# Fitting a nanobody to the chaperone NapD, one residue at a time

NapD is a small bacterial chaperone that helps with maturation of the periplasmic nitrate reductase, and here it is the target of a nanobody. Every structure and every verdict on binding below was calculated; nothing was measured in a lab, so whether any of these designs really binds is unknown.

The target, from Hyphomicrobiales, possibly one domain of the protein: MPDTPAIPLAISSAVVSVLPGRLESVAATLSDLPGVEVRAAEGSKIVIILEAPRGETGKQLVEIALLDGVVSANMVFEHIEEV

The starting nanobody: QVQLVESGGGLVQAGGSLRLSCAASGFTLSSGIAHWYRQAPGKEREWVAAILLLSGSTHYADSVKGRFTISRDNAKNTVYLQMNSLKPEDTAVYYCNVVTFVDPFSLEQYWGQGTQVTVSS

Predicted complex (target, then binder):
Amino acid sequence: MPDTPAIPLAISSAVVSVLPGRLESVAATLSDLPGVEVRAAEGSKIVIILEAPRGETGKQLVEIALLDGVVSANMVFEHIEEV
Amino acid sequence: QVQLVESGGGLVQAGGSLRLSCAASGFTLSSGIAHWYRQAPGKEREWVAAILLLSGSTHYADSVKGRFTISRDNAKNTVYLQMNSLKPEDTAVYYCNVVTFVDPFSLEQYWGQGTQVTVSS
């Protein structure tokens, strides 16, 4: 049987800051992204949970920060498992 | 109150199958990592399988690959372990574990009480 290297599994929390008036549209866009869950959306902040192999979470946050209506996307906490 | 409750264990002959369930209450299995672990008498607890709850990505210990399948049913708030082609060495207490965010700063682990699986030859 071929050996497959283990890929670290990560779950992270992050806060997405949005432009005025863009909360609901950005939250809807985020909810449609694979591996992203919207946990809360209030004011100019959206709390999300991200799932990815390690090393891919940073790319997801950069892509989120480039979405229309987004000011920034900042990681709060990351948990990494090697199974 | 948060609980994980395993069920579906029992006595089965070698070559048989069992499906274990881990029902969550007090929180929703929407995101996080769910695991199955097992512990045989006199041995340390060993990891069996994991599922990433958002993506559905699955991972398995080498000893169970091709025989066991981890899955979940969001409508029932439950994680499953389908165990096929069971061997006597699969005999153990099986434990469900979930790691999830309770708020952006807080990660919690929850454990079930375990369910006994006994595989006879």
């Amino acid at each position: 049987m071929p050996d497959t290297p283990a890929i670290p599994l990560a779950i992270s929390s992050a806060v997405v800051s949005v432009l005025p008036g863009r909360l609901e549209s950005v939250a809807a866009t985020l909810s449609d992204l694979p591996g992203v869950e919207v946990r809360a959306a209030e004011g100019s902040k959206i709390v999300i949970i991200l799932e990815a192999p390690r090393g891919e979470t940073g790319k997801q946050l950069v892509e989120i920060a480039l979405l229309d209506g987004v000011v920034s996307a900042n990681m709060v906490f990351e948990h990494i498992e090697e199974v | 109150q948060v609980q994980l409750v395993e069920s579906g264990g029992g006595l089965v002959q070698a070559g048989g199958s069992l499906r274990l369930s881990c029902a969550a209450s007090g929180f929703t299995l929407s995101s996080g990592i769910a695991h199955w672990y097992r512990q045989a008498p006199g041995k340390e607890r060993e990891w069996v399988a994991a599922i990433l709850l958002l993506s559905g990505s699955t991972h398995y210990a080498d000893s169970v690959k091709g025989r066991f399948t981890i899955s979940r049913d969001n409508a029932k708030n439950t994680v499953y372990l389908q165990m096929n082609s069971l061997k006597p060495e699969d005999t153990a207490v099986y434990y469900c574990n979930v790691v999830t965010f309770v708020d952006p700063f807080s990660l919690e682990q929850y454990w079930g009480q375990g369910t006994q699986v006994t595989v006879s030859s």

In the starting model, all three binder loops sit on a face of NapD built mostly from strands. CDR1 runs along a charged edge: the binder's S30 and S31 hydrogen-bond to the target's E37, S31 also reaches R39, and H35 bonds to E81. CDR2 lies over L9, E51 and the stretch from G35 to E37. CDR3 puts F101 among I11, S12, S13, I49 and F77, with F105 against V76. From the framework, W47 touches V83.

Each mutation is made on the working design, meaning the best one so far, and is kept only if it is predicted to bind better.

1. Which direction does the predicted affinity for NapD move with L52F? Upward, plainly, so F52 joins the working design. Position 52 is in CDR2, where the leucine touches the target's L9 and E51. The phenylalanine keeps both and adds I7 and I11. The likely reason is size: a larger, greasy ring covers more of this nonpolar patch.

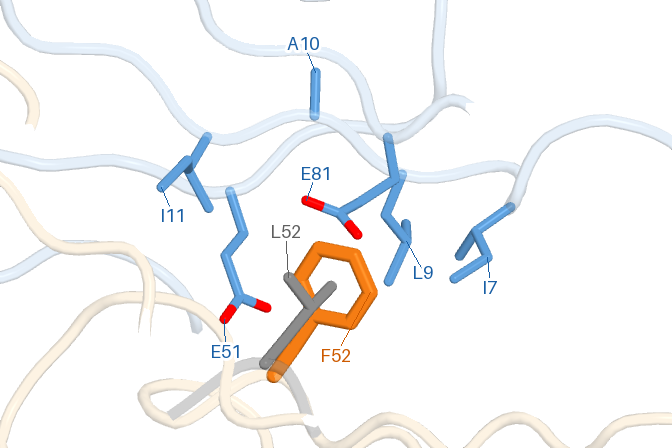
The L52F mutation near I7, L9, I11 and E51 of the target, with the old side chain gray, the new one orange and the target's residues blue. Throughout, dashed lines are the polar contacts of just the one model drawn; only those that persist from model to model count as bonds in the text.

2. Does T100I undermine what the working design already does well against NapD? Yes, by prediction it binds worse, and T100 stays. This CDR3 residue has only a glancing contact with the target's R39, which the isoleucine trades for an equally slight one with I11. Elsewhere, S30 loses its hydrogen bond to E37 while G32 gains one to E51. With changes this mixed, the contacts don't settle the cause.

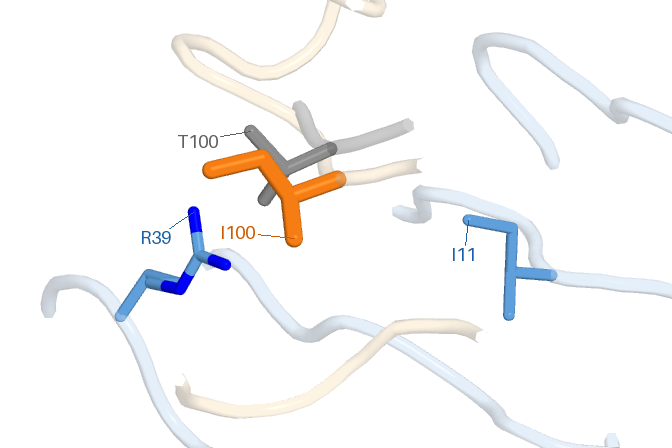
The T100I mutation in CDR3, with the target's I11 and R39.

3. Does the L54W variant retain less predicted affinity for NapD than the working design? Yes, far less, so L54 remains. In CDR2, L54 lies along the target's G35, V36 and E37 and also touches I49, L50 and E51. The tryptophan's side chain gains a hydrogen bond to the backbone of V36, but its packing against I49, L50 and E51 is gone. Perhaps the side chain is simply too bulky to nestle here.

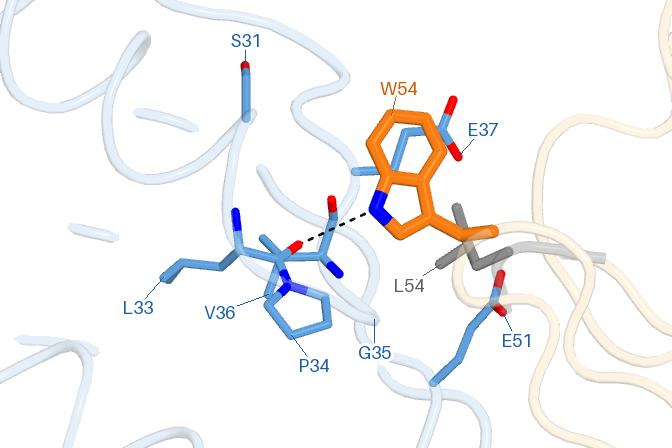
The L54W mutation in CDR2, beside the target's G35, V36, E37 and E51.

4. Is predicted binding better after F101Y, or not? Not; it's worse, and F101 stays. This CDR3 phenylalanine is surrounded by the target's I11, S12, S13, I49 and F77. The tyrosine keeps all of those and its side chain adds hydrogen bonds to the backbone of I11 and H79, so the contacts at this position don't explain the drop. One possibility is that the added hydroxyl pays a price for entering a largely greasy pocket.

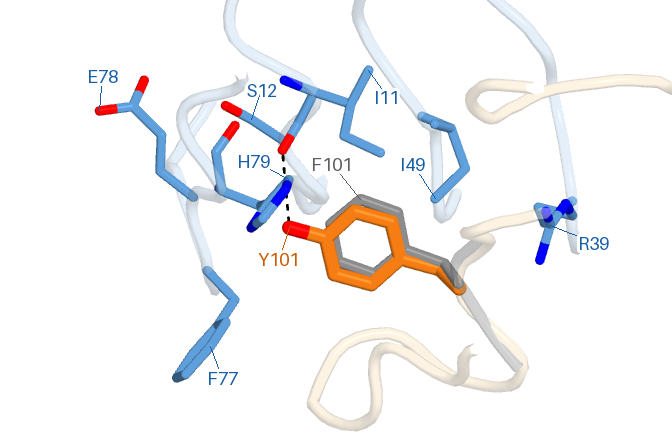
The F101Y mutation in CDR3, among the target's I11, S12, I49, F77 and H79.

5. Which direction does the predicted affinity move with L54R? Upward, plainly, and R54 enters the working design. The arginine gives up the leucine's contacts with I49 and L50, but stays against G35, V36, E37 and E51. Its side chain also hydrogen-bonds to the backbone of the target's S31 and V36. A long, positively charged side chain probably suits a spot flanked by two acidic residues, E37 and E51.

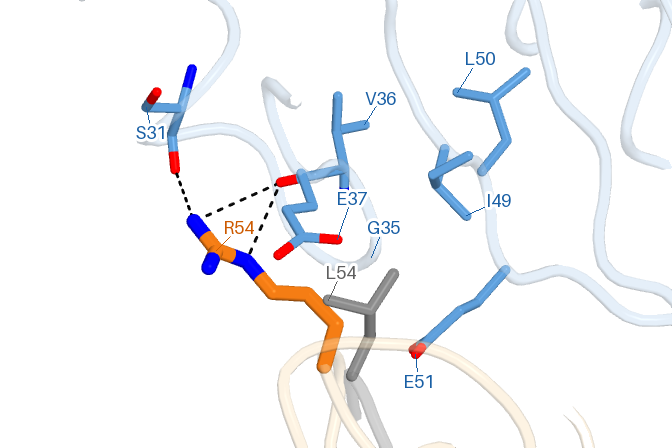
The L54R mutation in CDR2, with the target's S31, G35, V36, E37 and E51.

6. Does G32R undermine what the working design already does well? Yes, severely, according to the prediction, and G32 is retained. This CDR1 glycine has no side chain to place, and its backbone hydrogen-bonds to the target's E51. With arginine there, the model no longer settles on a trustworthy arrangement, so there are no new contacts to read. The sheer size of the newcomer may be the problem.

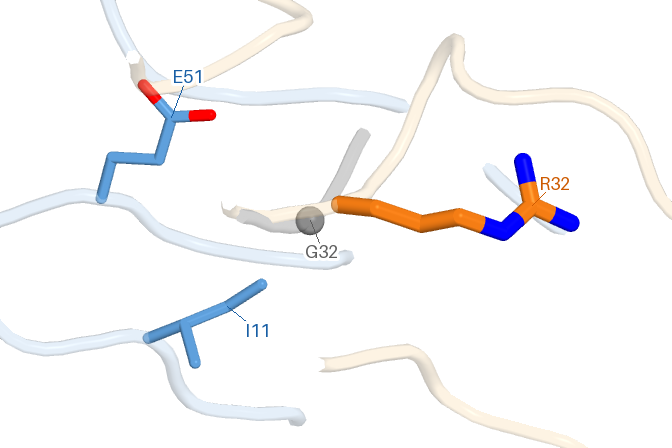
The G32R mutation in CDR1, near the target's I11 and E51.

7. Does the S31Y variant retain less predicted affinity for NapD than the working design? Yes, far less, so the binder keeps S31. This CDR1 serine hydrogen-bonds to the target's E37 and R39 and rests against I49. The tyrosine still bonds to R39 but not to E37, and nearby S30 loses its own bond to E37. A new salt bridge between the binder's R54 and E37 doesn't rescue the result. The tyrosine may be too large for this tight seam.

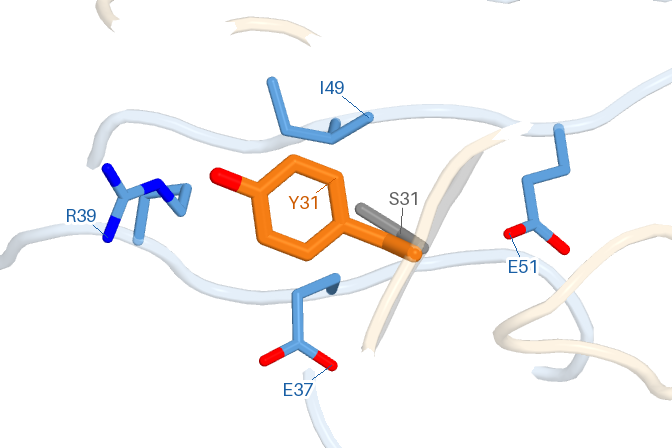
The S31Y mutation in CDR1, beside the target's E37, R39 and I49.

8. Is predicted binding better after V99I, or not? Not better; essentially unchanged, so V99 stays. This CDR3 residue lies against the target's H79, and the isoleucine does the same. The two side chains are both greasy and differ by a single carbon, which probably accounts for the tie.

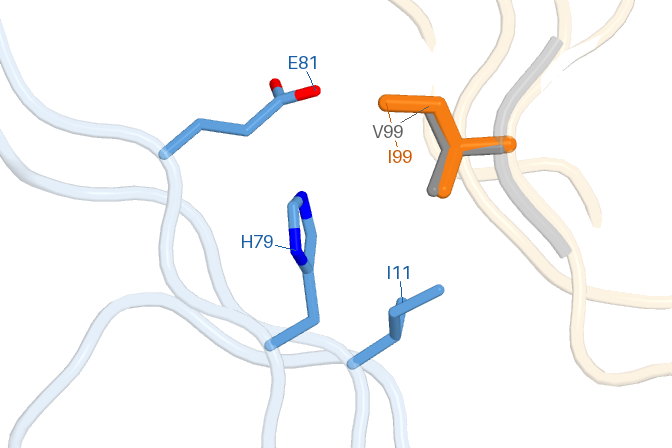
The V99I mutation in CDR3, with the target's I11, H79 and E81.

9. Which direction does the predicted affinity move with H59I? Upward, plainly, and I59 is carried forward. Position 59, at the far end of CDR2, faces the target's nonpolar L9. Histidine touches L9 alone; isoleucine touches both L9 and I7. Nearby, the binder's F52 and S57 each pick up P53. A greasy side chain is likely a better match than a polar one for this patch.

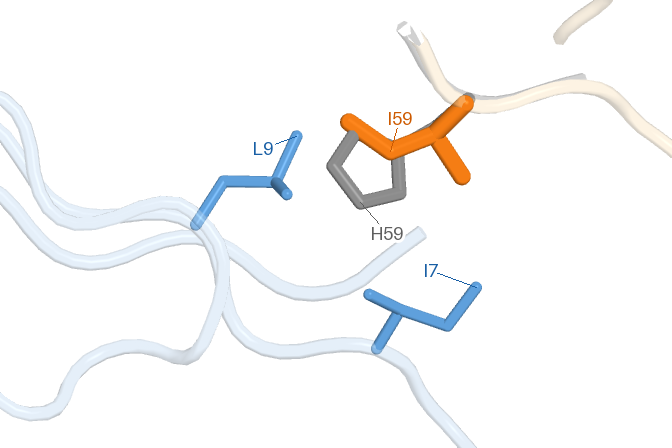
The H59I mutation in CDR2, facing the target's I7 and L9.

10. Does F105K undermine what the working design already does well? Yes, badly, in the model's estimate, and F105 stays. The CDR3 phenylalanine sits against the target's V76. With lysine in its place, the prediction offers no dependable pose. A plausible reading is that a charged side chain is a poor substitute for a greasy ring beside a valine.

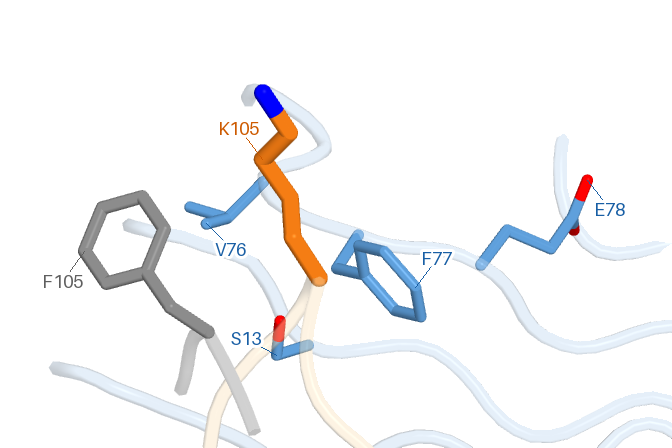
The F105K variant laid onto the earlier design's pose, near the target's V76 and F77.

11. Does the R54Q variant retain less predicted affinity than the working design? Yes, far less, so R54 holds its place. The arginine's side chain hydrogen-bonds to the backbone of the target's S31 and V36, and lies near E37 and E51. For glutamine, no reliable placement emerges. Glutamine is polar too, but shorter and uncharged, which suggests that polarity alone isn't enough here.

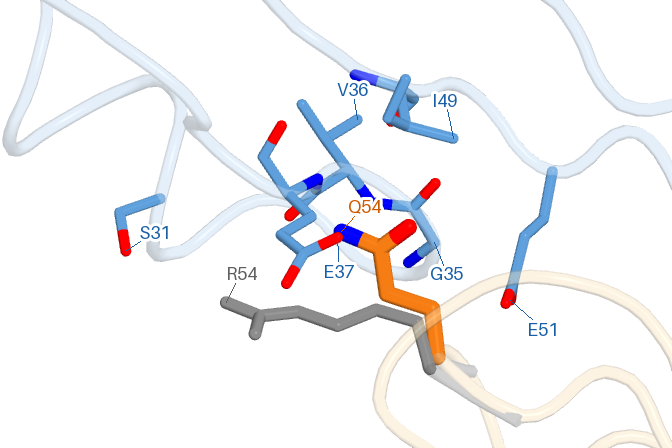
The R54Q variant laid onto the earlier design's pose, with the target's S31, V36, E37 and E51.

12. Is predicted binding better after F101Y, now tried again with R54 and I59 in place, or not? Not; it's far worse, and F101 stays. The tyrosine's side chain hydrogen-bonds to the backbone of I11, but contact with S13 disappears. Elsewhere, the binder's I33 loses E81, F52 loses I11 and S57 loses P53. As before, an extra hydroxyl in a mostly greasy pocket is a possible cause, though not a proven one.

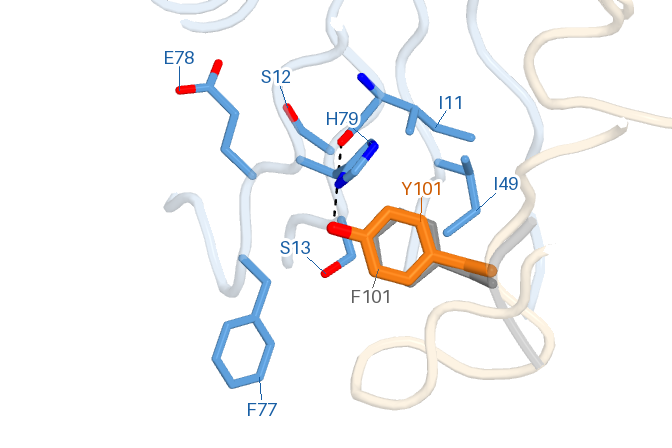
The F101Y mutation on the later working design, among the target's I11, S12, I49 and F77.

13. Which direction does the predicted affinity move with I59L? Nowhere; it stays about put, and I59 is kept. Leucine touches the same two target residues, I7 and L9. The two side chains are equally greasy and have the same number of atoms, so near-equivalence is unsurprising.

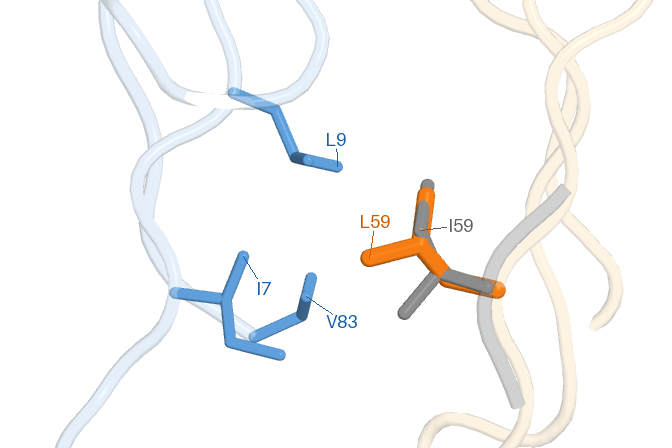
The I59L mutation in CDR2, beside the target's I7 and L9.

14. Does S31V undermine what the working design already does well? No, it roughly keeps pace by prediction, but with no gain S31 stays. The valine gives up the serine's hydrogen bonds to the target's E37 and R39. It still touches E37 and I49, and adds E51, while the binder's R54 forms a salt bridge with E37. These gains may offset the lost bonds, and valine, unlike tyrosine, is still small.

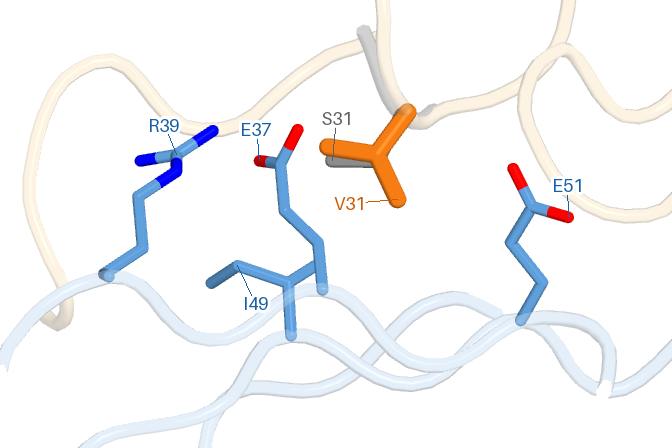
The S31V mutation in CDR1, with the target's E37, R39, I49 and E51.

15. Does the F105Y variant retain less predicted affinity than the working design? Yes, far less, and F105 remains. The tyrosine still rests against the target's V76, while elsewhere S57 loses P53 and I59 loses L9. Those losses seem modest for so large a drop. The added polar hydroxyl may be unwelcome here, as lysine's charge may have been.

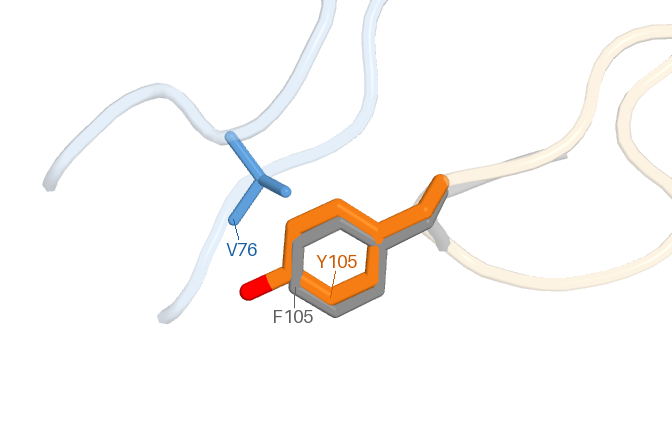
The F105Y mutation in CDR3, against the target's V76.

16. Is predicted binding better after I33R, or not? Not; it's far worse, so I33 stays. This CDR1 isoleucine sits against the target's L9 and I11, with E81 alongside. The arginine variant yields no pose worth trusting. E81 might seem to invite a positive charge, but a long charged side chain probably fits badly against the two greasy neighbors.

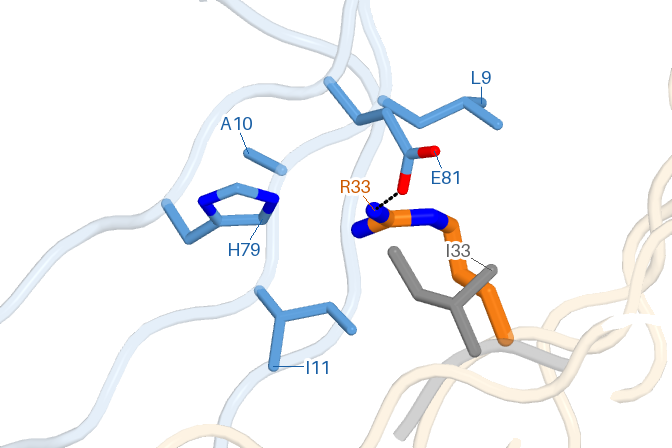
The I33R mutation in CDR1, near the target's L9, I11 and E81.

17. Which direction does the predicted affinity move with R54L, which restores the starting residue? Downward, plainly, and R54 stays. The leucine still touches G35, V36, E37 and E51, and its backbone hydrogen bond to E51 survives. What goes is the side chain's pair of hydrogen bonds to the backbone of the target's S31 and V36. Losing those, along with the positive charge, is the likely cause.

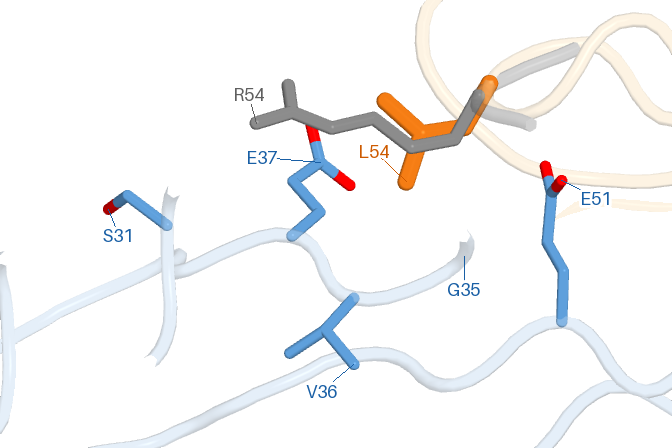
The R54L mutation in CDR2, beside the target's S31, G35, V36, E37 and E51.

The best design overall is therefore the one reached with H59I, carrying L52F + L54R + H59I. It is predicted to bind far better than the starting nanobody: QVQLVESGGGLVQAGGSLRLSCAASGFTLSSGIAHWYRQAPGKEREWVAAIFLRSGSTIYADSVKGRFTISRDNAKNTVYLQMNSLKPEDTAVYYCNVVTFVDPFSLEQYWGQGTQVTVSS

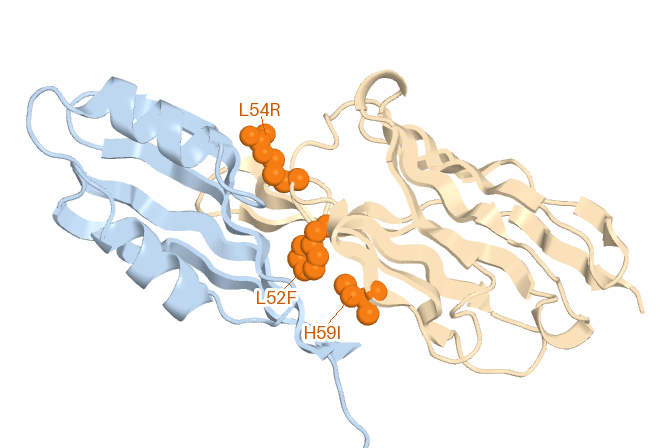
The whole final complex, with the target pale blue, the binder pale orange and the side chains that differ from the start as orange spheres.

## What NapD wants from a binder

The predictions favor a greasy CDR2 over the target's I7, L9 and I11. Phenylalanine at 52 improves on leucine, and at 59 isoleucine or leucine serves about equally well, with isoleucine ahead of histidine. Between them, position 54 favors arginine, which is long, positively charged and close to E37 and E51. Leucine is weaker there, and tryptophan and glutamine fare much worse.

In CDR3, the predictions favor plain phenylalanine at 101 and 105. Tyrosine hurts at both, even where it gains hydrogen bonds, and lysine at 105 does too. Position 99 accepts valine or isoleucine, while threonine is preferred to isoleucine at 100 for reasons the contacts leave open.

In CDR1, the advice is to keep glycine at 32 and isoleucine at 33, since arginine is strongly disfavored at both. Position 31 does well with a small side chain, serine or valine, but not with tyrosine. Above all, an added hydrogen bond is no guarantee of a gain: on this surface, the predictions reward side chains that match their surroundings in size, greasiness and charge.